Interviewer: The target is [ribosomal protein bS18]-alanine N-acetyltransferase from Pseudomonadota.

Its sequence is: MSDVDVASAADAMMRPMEKGDIPTVMKIELLAYPQPWEVQVMEKCLQTTHYHCFVLEVAGKIEGYLFMSVVVGEMHILNICISPSIQGKGWGRELLHRTFDLAANQYQANMCFLEVRPSNTSALALYESEGFSEIGMRKNYYPASNGREDALVMAKSIIS

The starting minibinder is: EDAFEAWLRRNRDRWARRFEDILDDGRLSMRERRRRLRRLVAEIGREFFARRGEEYDEDNYAIYLIILIILLL

Here is the predicted structure of the unmutated complex.
Amino acid sequence: MSDVDVASAADAMMRPMEKGDIPTVMKIELLAYPQPWEVQVMEKCLQTTHYHCFVLEVAGKIEGYLFMSVVVGEMHILNICISPSIQGKGWGRELLHRTFDLAANQYQANMCFLEVRPSNTSALALYESEGFSEIGMRKNYYPASNGREDALVMAKSIIS
Amino acid sequence: EDAFEAWLRRNRDRWARRFEDILDDGRLSMRERRRRLRRLVAEIGREFFARRGEEYDEDNYAIYLIILIILLL
């Protein structure tokens, strides 16, 4: 797995998502996922008190995003994505690290949870390498082209 | 869709206000808020599982809280 170098990371900025960002975020979502969120889901997340939404800008262009909740010091990643145009270059790990920094420094979260498709082996490898461990499974949670797929539920402690 | 999730979605109106009230009550410490959430999750879980002749397993609290966050918020 490659890492983003220091100079490229310095050209990136993570900032709160704004309503005006949603059309761009939705374009990325449609390219990245066979079963994308609907725009109404993203709009609801922006309006929900315990939800926090961010975009990652690389060289002034939105290239990734994060939707999460924080409840009682526990962060749940609802959707996290790097644009296909920059995948395979370590930006997924970079966005995760920025997410952990937000968790610890801004939201005082000490745990992080997510769901992932077992078939998404690259995401699984990334999450395991970043200290996530399986804590459960939800049978037939995700839609799939040939039926349904289980959700692997993973958790990580955030060092405080 | 799993049976607990389908049942909770159908019964959302019974629980959503109480869930939001616990989250939004500024008078609660984090410790108090966490305790009330554990009790609410257990209450919901016990009701679902009792109708099936089963018992709620407290070890699954985190997974059920995630489900509540997704479905009730």

All structures and binding outcomes here are computed predictions, not measurements.

The first step is Glu20→Val in the binder's first helix. What happens?

Designer: Glu20 has no steady contact with the target, yet the modelled interaction gets much weaker, and the binder can no longer be placed with confidence. The contacts do not explain this. The starting design stays.

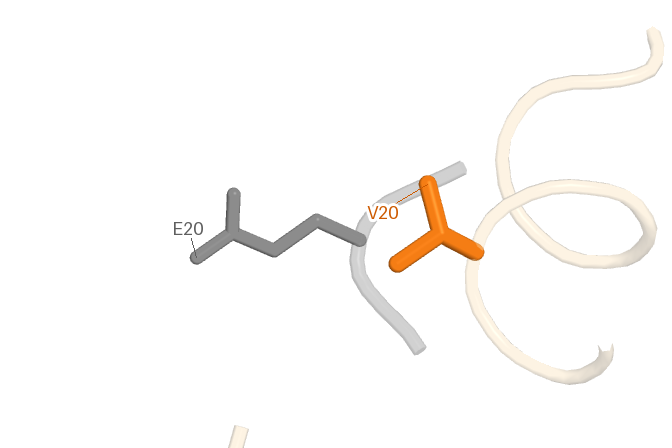
Glu20→Val, with the old side chain gray and the new one orange; target residues, blue in close-ups, are too distant to appear here. In every panel, a dashed line is a polar contact in that particular model; a bond that most other predictions lack is treated as absent in the text.

Interviewer: What about Leu73→Phe, at the binder's C-terminus?

Designer: Leu73 rests against target Tyr51 and hydrogen-bonds through its backbone to target Lys44. The substitution is a predicted loss and is dropped. No reliable binding position emerges; perhaps the rigid aromatic ring fits this spot less well than leucine.

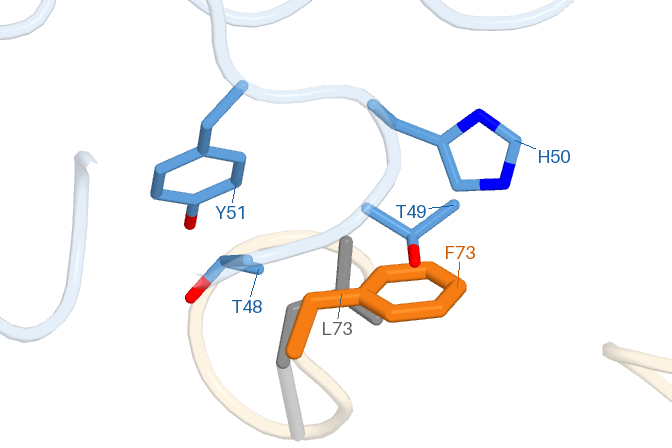
Leu73→Phe beside target Thr48, Thr49, His50 and Tyr51.

Interviewer: And Ile70→Lys, in the third helix?

Designer: Ile70 lies against target Leu78. With lysine the modelled interaction gets stronger, making this the best design so far. Lys70 still touches Leu78, and also reaches the target's His76, forms a salt bridge with its Glu115 and hydrogen-bonds to its Tyr141. Lysine probably suits the site because its carbon chain preserves packing while its charged tip finds polar partners, apparently outweighing the nearby positive charge of target Arg138.

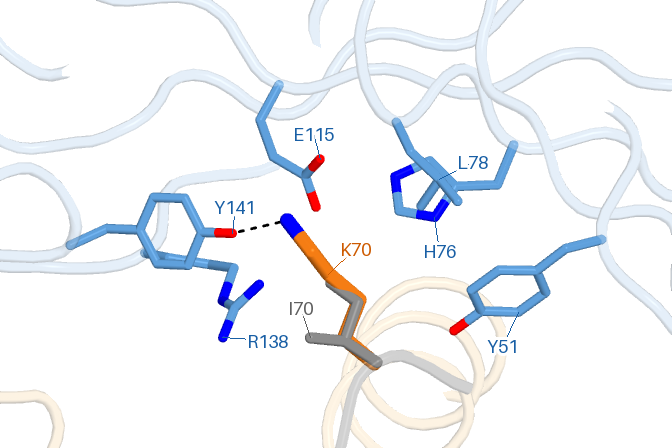
Ile70→Lys among target His76, Leu78, Glu115, Arg138 and Tyr141.

Interviewer: With Lys70 in place, how does Asp59→Asn/Ala62→Lys/Ile69→Val fare?

Designer: Asp59, in a loop, has no steady partner. In the third helix, Ala62 touches target Phe113, while Ile69 touches target Tyr51 and Val71. The result is a predicted gain, and all three carry forward. Lys62 keeps the Phe113 contact and adds a salt bridge to target Glu74. Val69 retains Val71 and a backbone hydrogen bond to Tyr51, and Asn59 stays unengaged. The salt bridge is a plausible cause, though it is not tested alone.

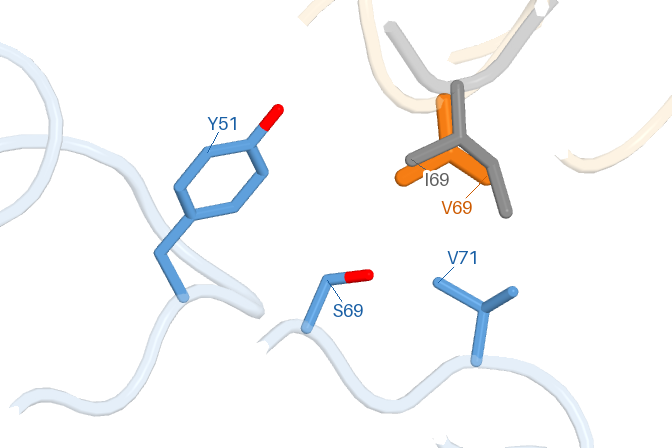
Ile69→Val near target Tyr51, Ser69 and Val71.

Interviewer: What comes of Trp15→Phe/Ile66→Met/Ile67→Ser?

Designer: Trp15, in the first helix, makes no consistent target contact. In the third, Ile66 sits against target His76 and Phe113, and Ile67 against target Arg138. The modelled interaction gets much stronger, and this becomes the best design so far.

Met66 keeps both partners, Ser67 hydrogen-bonds to Arg138, and Phe15 remains without a partner. The binder's N-terminus also gains contacts: the Glu1 backbone bonds to target Tyr141 and Arg148, and Asp2 settles against Tyr141. A flexible methionine and a small polar neighbour for the arginine may let the binder seat better, but the credit belongs to the set.

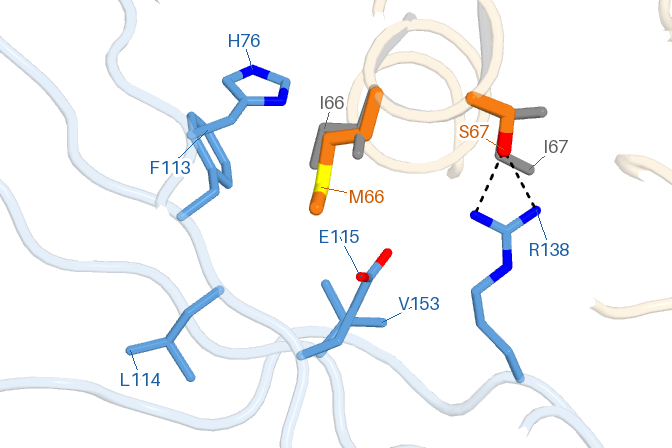
Ile66→Met/Ile67→Ser with target His76, Phe113 and Arg138.

Interviewer: Next is Glu1→Ala/Leu23→Val/Ile63→Trp.

Designer: Glu1 makes those backbone bonds, Leu23 in the first helix touches target His50 and Val71, and Ile63 in the third touches target Arg138 and Val153. The predicted loss is large, so none is kept. Ala1 only grazes the target, while Val23 keeps its partners. Trp63 spreads onto target Gly136 and Met137, but binder Lys62 and Val69 lose packing. The bulky ring may shift the helix, though the loosened N-terminus could matter as much.

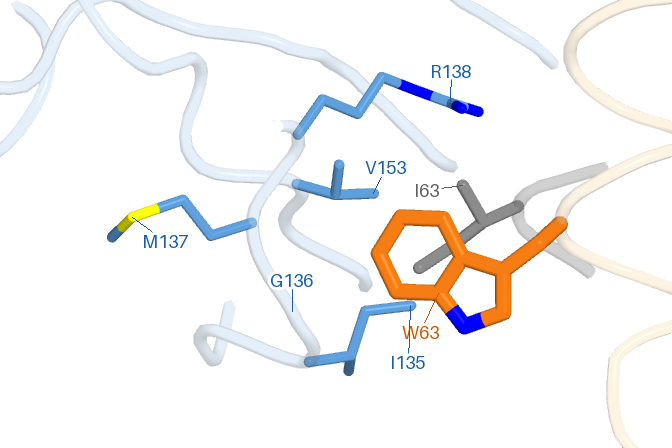
Ile63→Trp beside target Gly136, Met137, Arg138 and Val153.

Interviewer: How about Lys70→Glu/Leu72→Lys/Leu73→Met?

Designer: Lys70 pairs with target Glu115, Leu72 skims target residues Thr48 to Tyr51, and Leu73 now nestles against target Lys44, Cys45, Thr48 and Tyr51. The modelled interaction becomes far weaker, with no dependable placement, and the set is discarded. Putting a glutamate next to Glu115 probably causes repulsion, although the other substitutions may contribute.

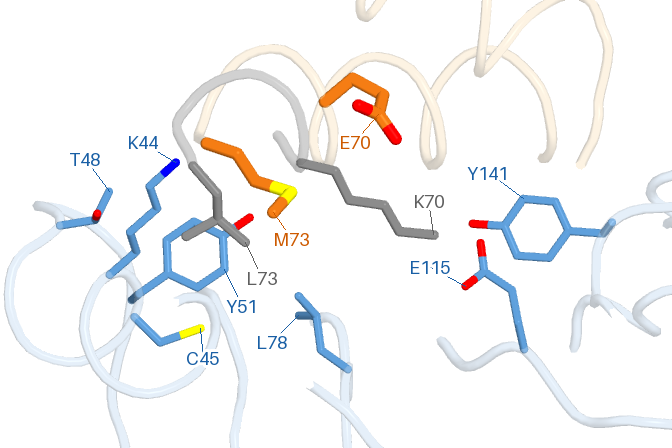
Lys70→Glu/Leu73→Met laid onto the earlier design's pose, with target Lys44, Tyr51, Glu115 and Tyr141.

Interviewer: What does Met30→Thr/Leu65→Gln/Met66→Val do?

Designer: Met30, in the second helix, covers target Val72. Leu65 brushes target Val72 and Glu74, and Met66 contacts target His76 and Phe113. This step brings a large predicted loss and is dropped. Thr30 loses its hold on Val72, Gln65 stays peripheral, and Val66 keeps only His76. Shortening both methionines probably removes useful packing, but their effects cannot be separated.

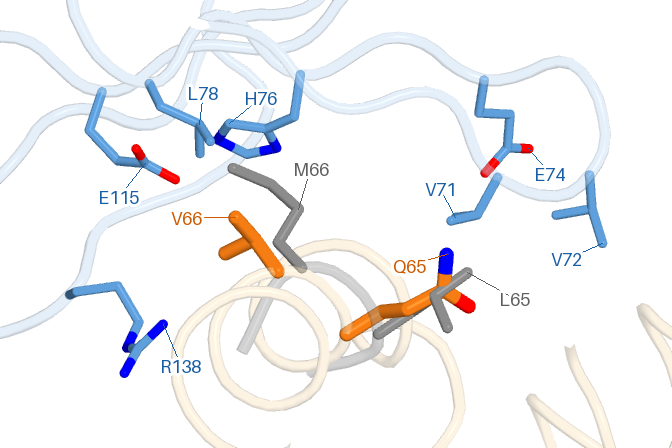
Leu65→Gln/Met66→Val near target Val71, Val72, Glu74 and His76.

Interviewer: And Leu72→Tyr on its own?

Designer: Leu72, at the end of the third helix, only skims the target around His50. The modelled interaction weakens, so leucine stays. Tyr72 finds no steady partner, and neighbouring Leu73 trades its packing against target Lys44 and Cys45 for His50. The larger ring may disturb how the binder's tail sits.

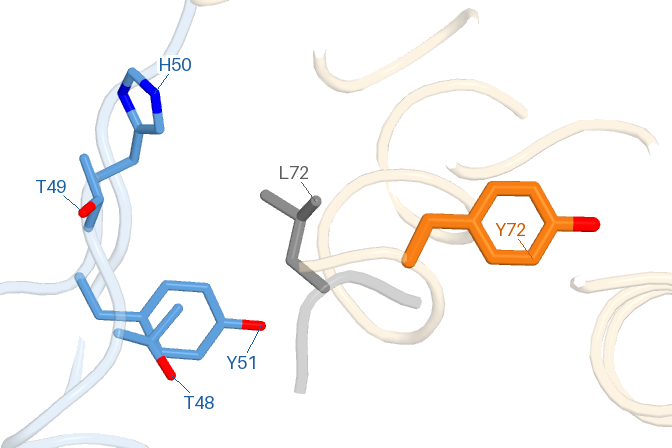
Leu72→Tyr beside target Thr48, Thr49, His50 and Tyr51.

Interviewer: What follows from Met66→Leu/Val69→Thr/Lys70→Val?

Designer: Met66 touches target His76 and Phe113, Val69 touches target Tyr51 and Val71, and Lys70 bonds to target Tyr51, Glu115 and Tyr141. It is a predicted loss, and nothing carries forward. Leu66 holds both partners, but Thr69 keeps only its backbone bond to Tyr51, and Val70 hardly reaches the target. Losing the salt bridge and the nonpolar packing at position 69 could both contribute.

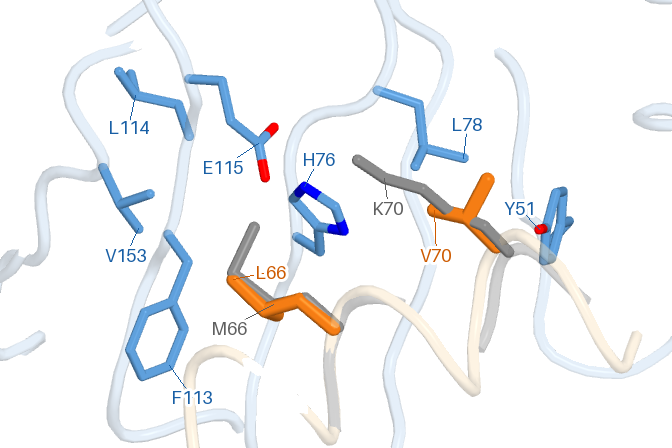
Met66→Leu/Lys70→Val among target Tyr51, His76, Leu78, Phe113 and Glu115.

Interviewer: Then comes Met66→Arg/Leu72→Tyr/Leu73→Glu.

Designer: Met66 lies against target His76 and Phe113, Leu72 is marginal, and Leu73 occupies the patch around target Cys45 and Tyr51. The modelled interaction gets far weaker, leaving no trustworthy arrangement, and the set is rejected. Charges at two packing positions are probably costly, and Tyr72 is already unfavorable alone.

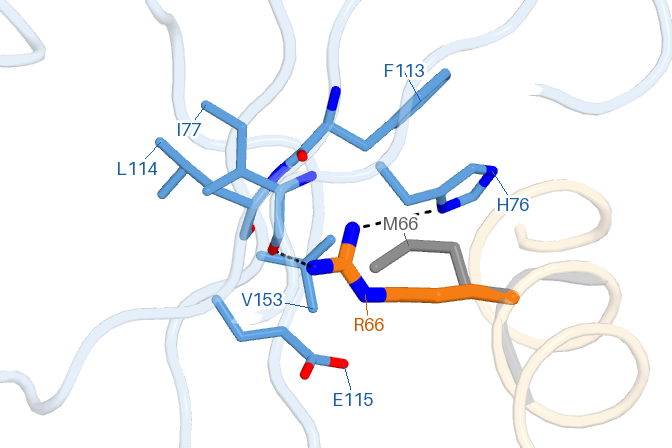
Met66→Arg near target His76, Phe113 and Glu115.

Interviewer: What happens with Lys70→Arg?

Designer: The Lys70 side chain bonds to target Glu115 and Tyr141. Predicted binding is essentially unchanged, and the best design so far keeps lysine. Arg70 preserves both bonds and adds a hydrogen bond to target His76. This suggests that a long, positive side chain matters more than its exact tip.

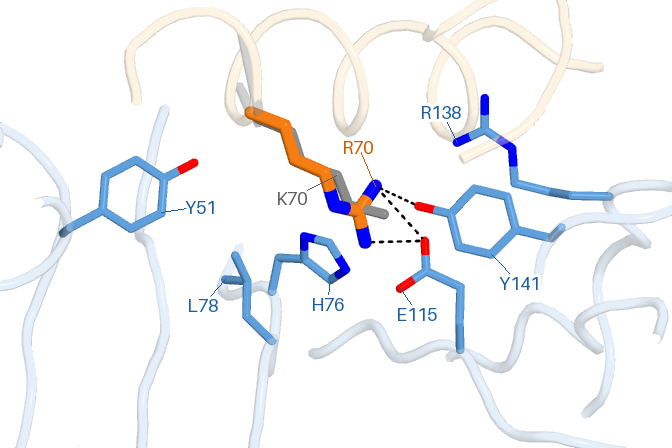
Lys70→Arg with target His76, Glu115, Arg138 and Tyr141.

Interviewer: And Glu1→Gln/Phe4→Met/Lys62→Ile?

Designer: Glu1 bonds to target Tyr141 and Arg148, Phe4 in the first helix grazes target Arg138, and Lys62 contacts target Glu74 and Phe113. A large predicted loss rules the set out. Gln1 lacks the backbone bonds, Met4 has no steady contact, and Ile62 keeps Phe113 but cannot form the salt bridge. Polar links vanish at two separate sites, which may account for the result.

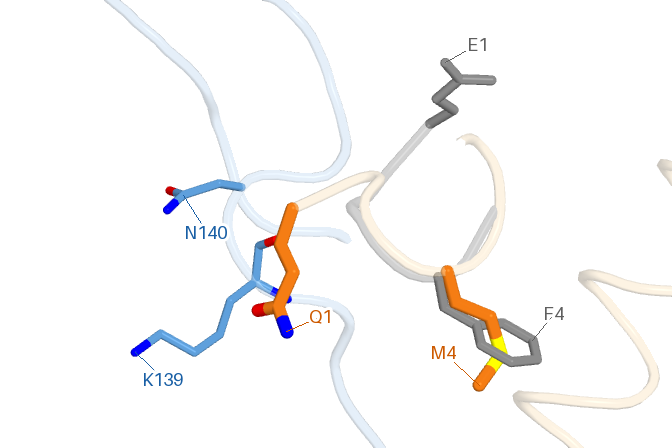
Glu1→Gln/Phe4→Met near target Lys139 and Asn140, with the old binder laid onto the new pose.

Interviewer: What does Phe4→Met do alone?

Designer: Although Phe4 makes only glancing contact with target Arg138, the modelled interaction gets weaker, so phenylalanine stays. Met4 engages nothing consistently, binder Glu1 loses its bond to target Tyr141, and binder Glu5 loses packing against Arg138. The ring may help position the N-terminus. The loss is smaller than in the previous step, suggesting that Gln1, Ile62 or both add harm there.

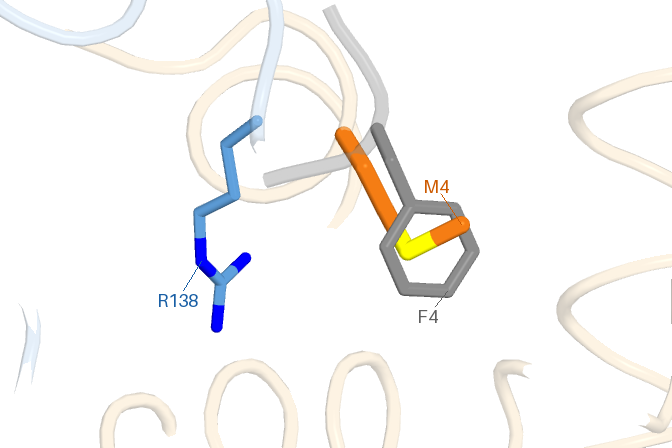
Phe4→Met beside target Arg138.

Interviewer: How does Asp2→Ile turn out?

Designer: Asp2, in the N-terminal loop, forms a salt bridge with target Arg138 and leans on target Tyr141. Replacing it gives a predicted loss, so aspartate remains. Ile2 only brushes the target, and binder Glu1 loses both backbone bonds. The negative charge probably helps hold this end in place.

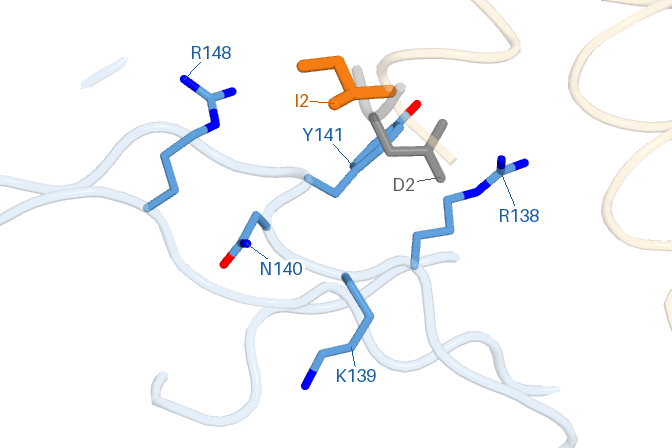
Asp2→Ile near target Arg138, Asn140, Tyr141 and Arg148.

Interviewer: What about Leu23→Ile/Leu65→Ile/Lys70→Arg?

Designer: Leu23 touches target His50 and Val71, Leu65 sits at the interface's edge, and Lys70 pairs with target Glu115. The modelled interaction holds about level, and the set is not adopted. Ile23 keeps the same partners, Ile65 remains peripheral, and Arg70 retains the salt bridge. Each substitution preserves the side chain's character, which likely explains the tolerance.

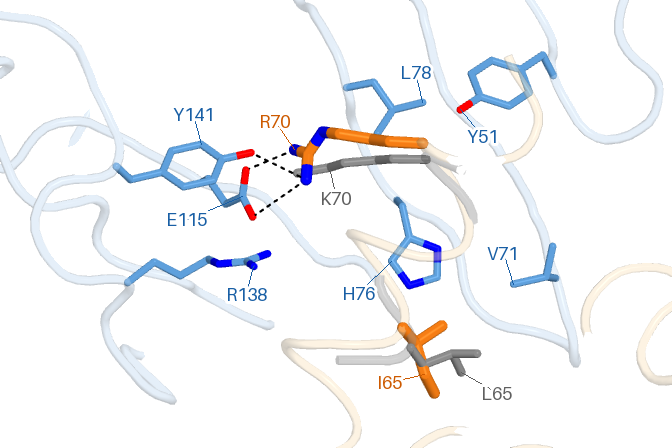
Leu65→Ile/Lys70→Arg among target Val71, His76, Leu78, Glu115 and Tyr141.

Interviewer: And Glu1→Lys/Phe4→Glu/Leu73→Gln?

Designer: Glu1 bonds to target Tyr141 and Arg148, Phe4 skims target Arg138, and Leu73 rests on the patch around target Cys45. The predicted loss is large, the binder's position becomes uncertain, and the set is dropped. Lys1 may be repelled by the target's arginines and Gln73 may pack poorly, but no single cause is isolated.

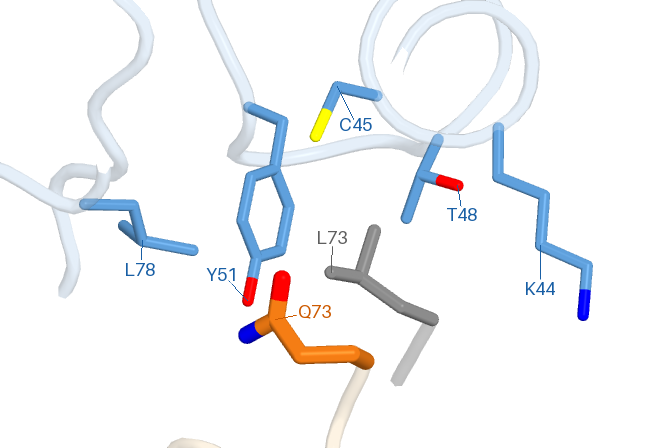
Leu73→Gln laid onto the earlier design's pose, with target Lys44, Cys45, Thr48 and Tyr51.

Interviewer: Which design is best overall?

Designer: The one carrying Trp15→Phe/Asp59→Asn/Ala62→Lys/Ile66→Met/Ile67→Ser/Ile69→Val/Ile70→Lys. Its modelled interaction is far stronger than the starting design's, and its interface is predicted with confidence.

Its sequence is: EDAFEAWLRRNRDRFARRFEDILDDGRLSMRERRRRLRRLVAEIGREFFARRGEEYDENNYKIYLMSLVKLLL

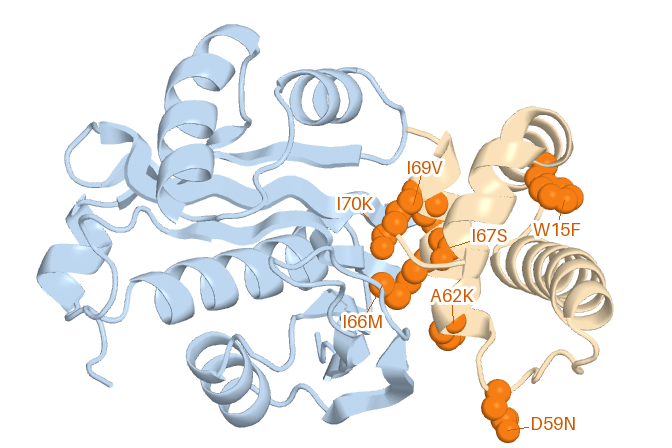
The final complex, with the target pale blue, the binder pale orange and side chains that differ from the start as orange spheres.

Interviewer: So what does this target want from a binder?

Designer: The predictions favor a third helix that combines charge pairing with packing. The clearest case is lysine or arginine at binder position 70, facing target Glu115. With support only from combined substitutions, they also favor Lys62 beside target Glu74, Met66 against target His76 and Phe113, and a small polar Ser67 at target Arg138.

Around these, they favor nonpolar binder side chains: Leu23 and Val69 at target Val71, Met30 and Leu37 at target Val72, Ile63 at target Val153, and Leu73 at target Cys45 and Tyr51. The N-terminus fares best with acidic residues, Asp2 and Glu5 pairing with target Arg138.

They disfavor sets that remove the positive charge at 62 or 70, enlarge 63, or put polar or charged groups at packing positions. Binder Phe4, Glu20 and Leu72 also deserve care: they touch the target little or not at all, yet a single substitution at each weakens predicted binding.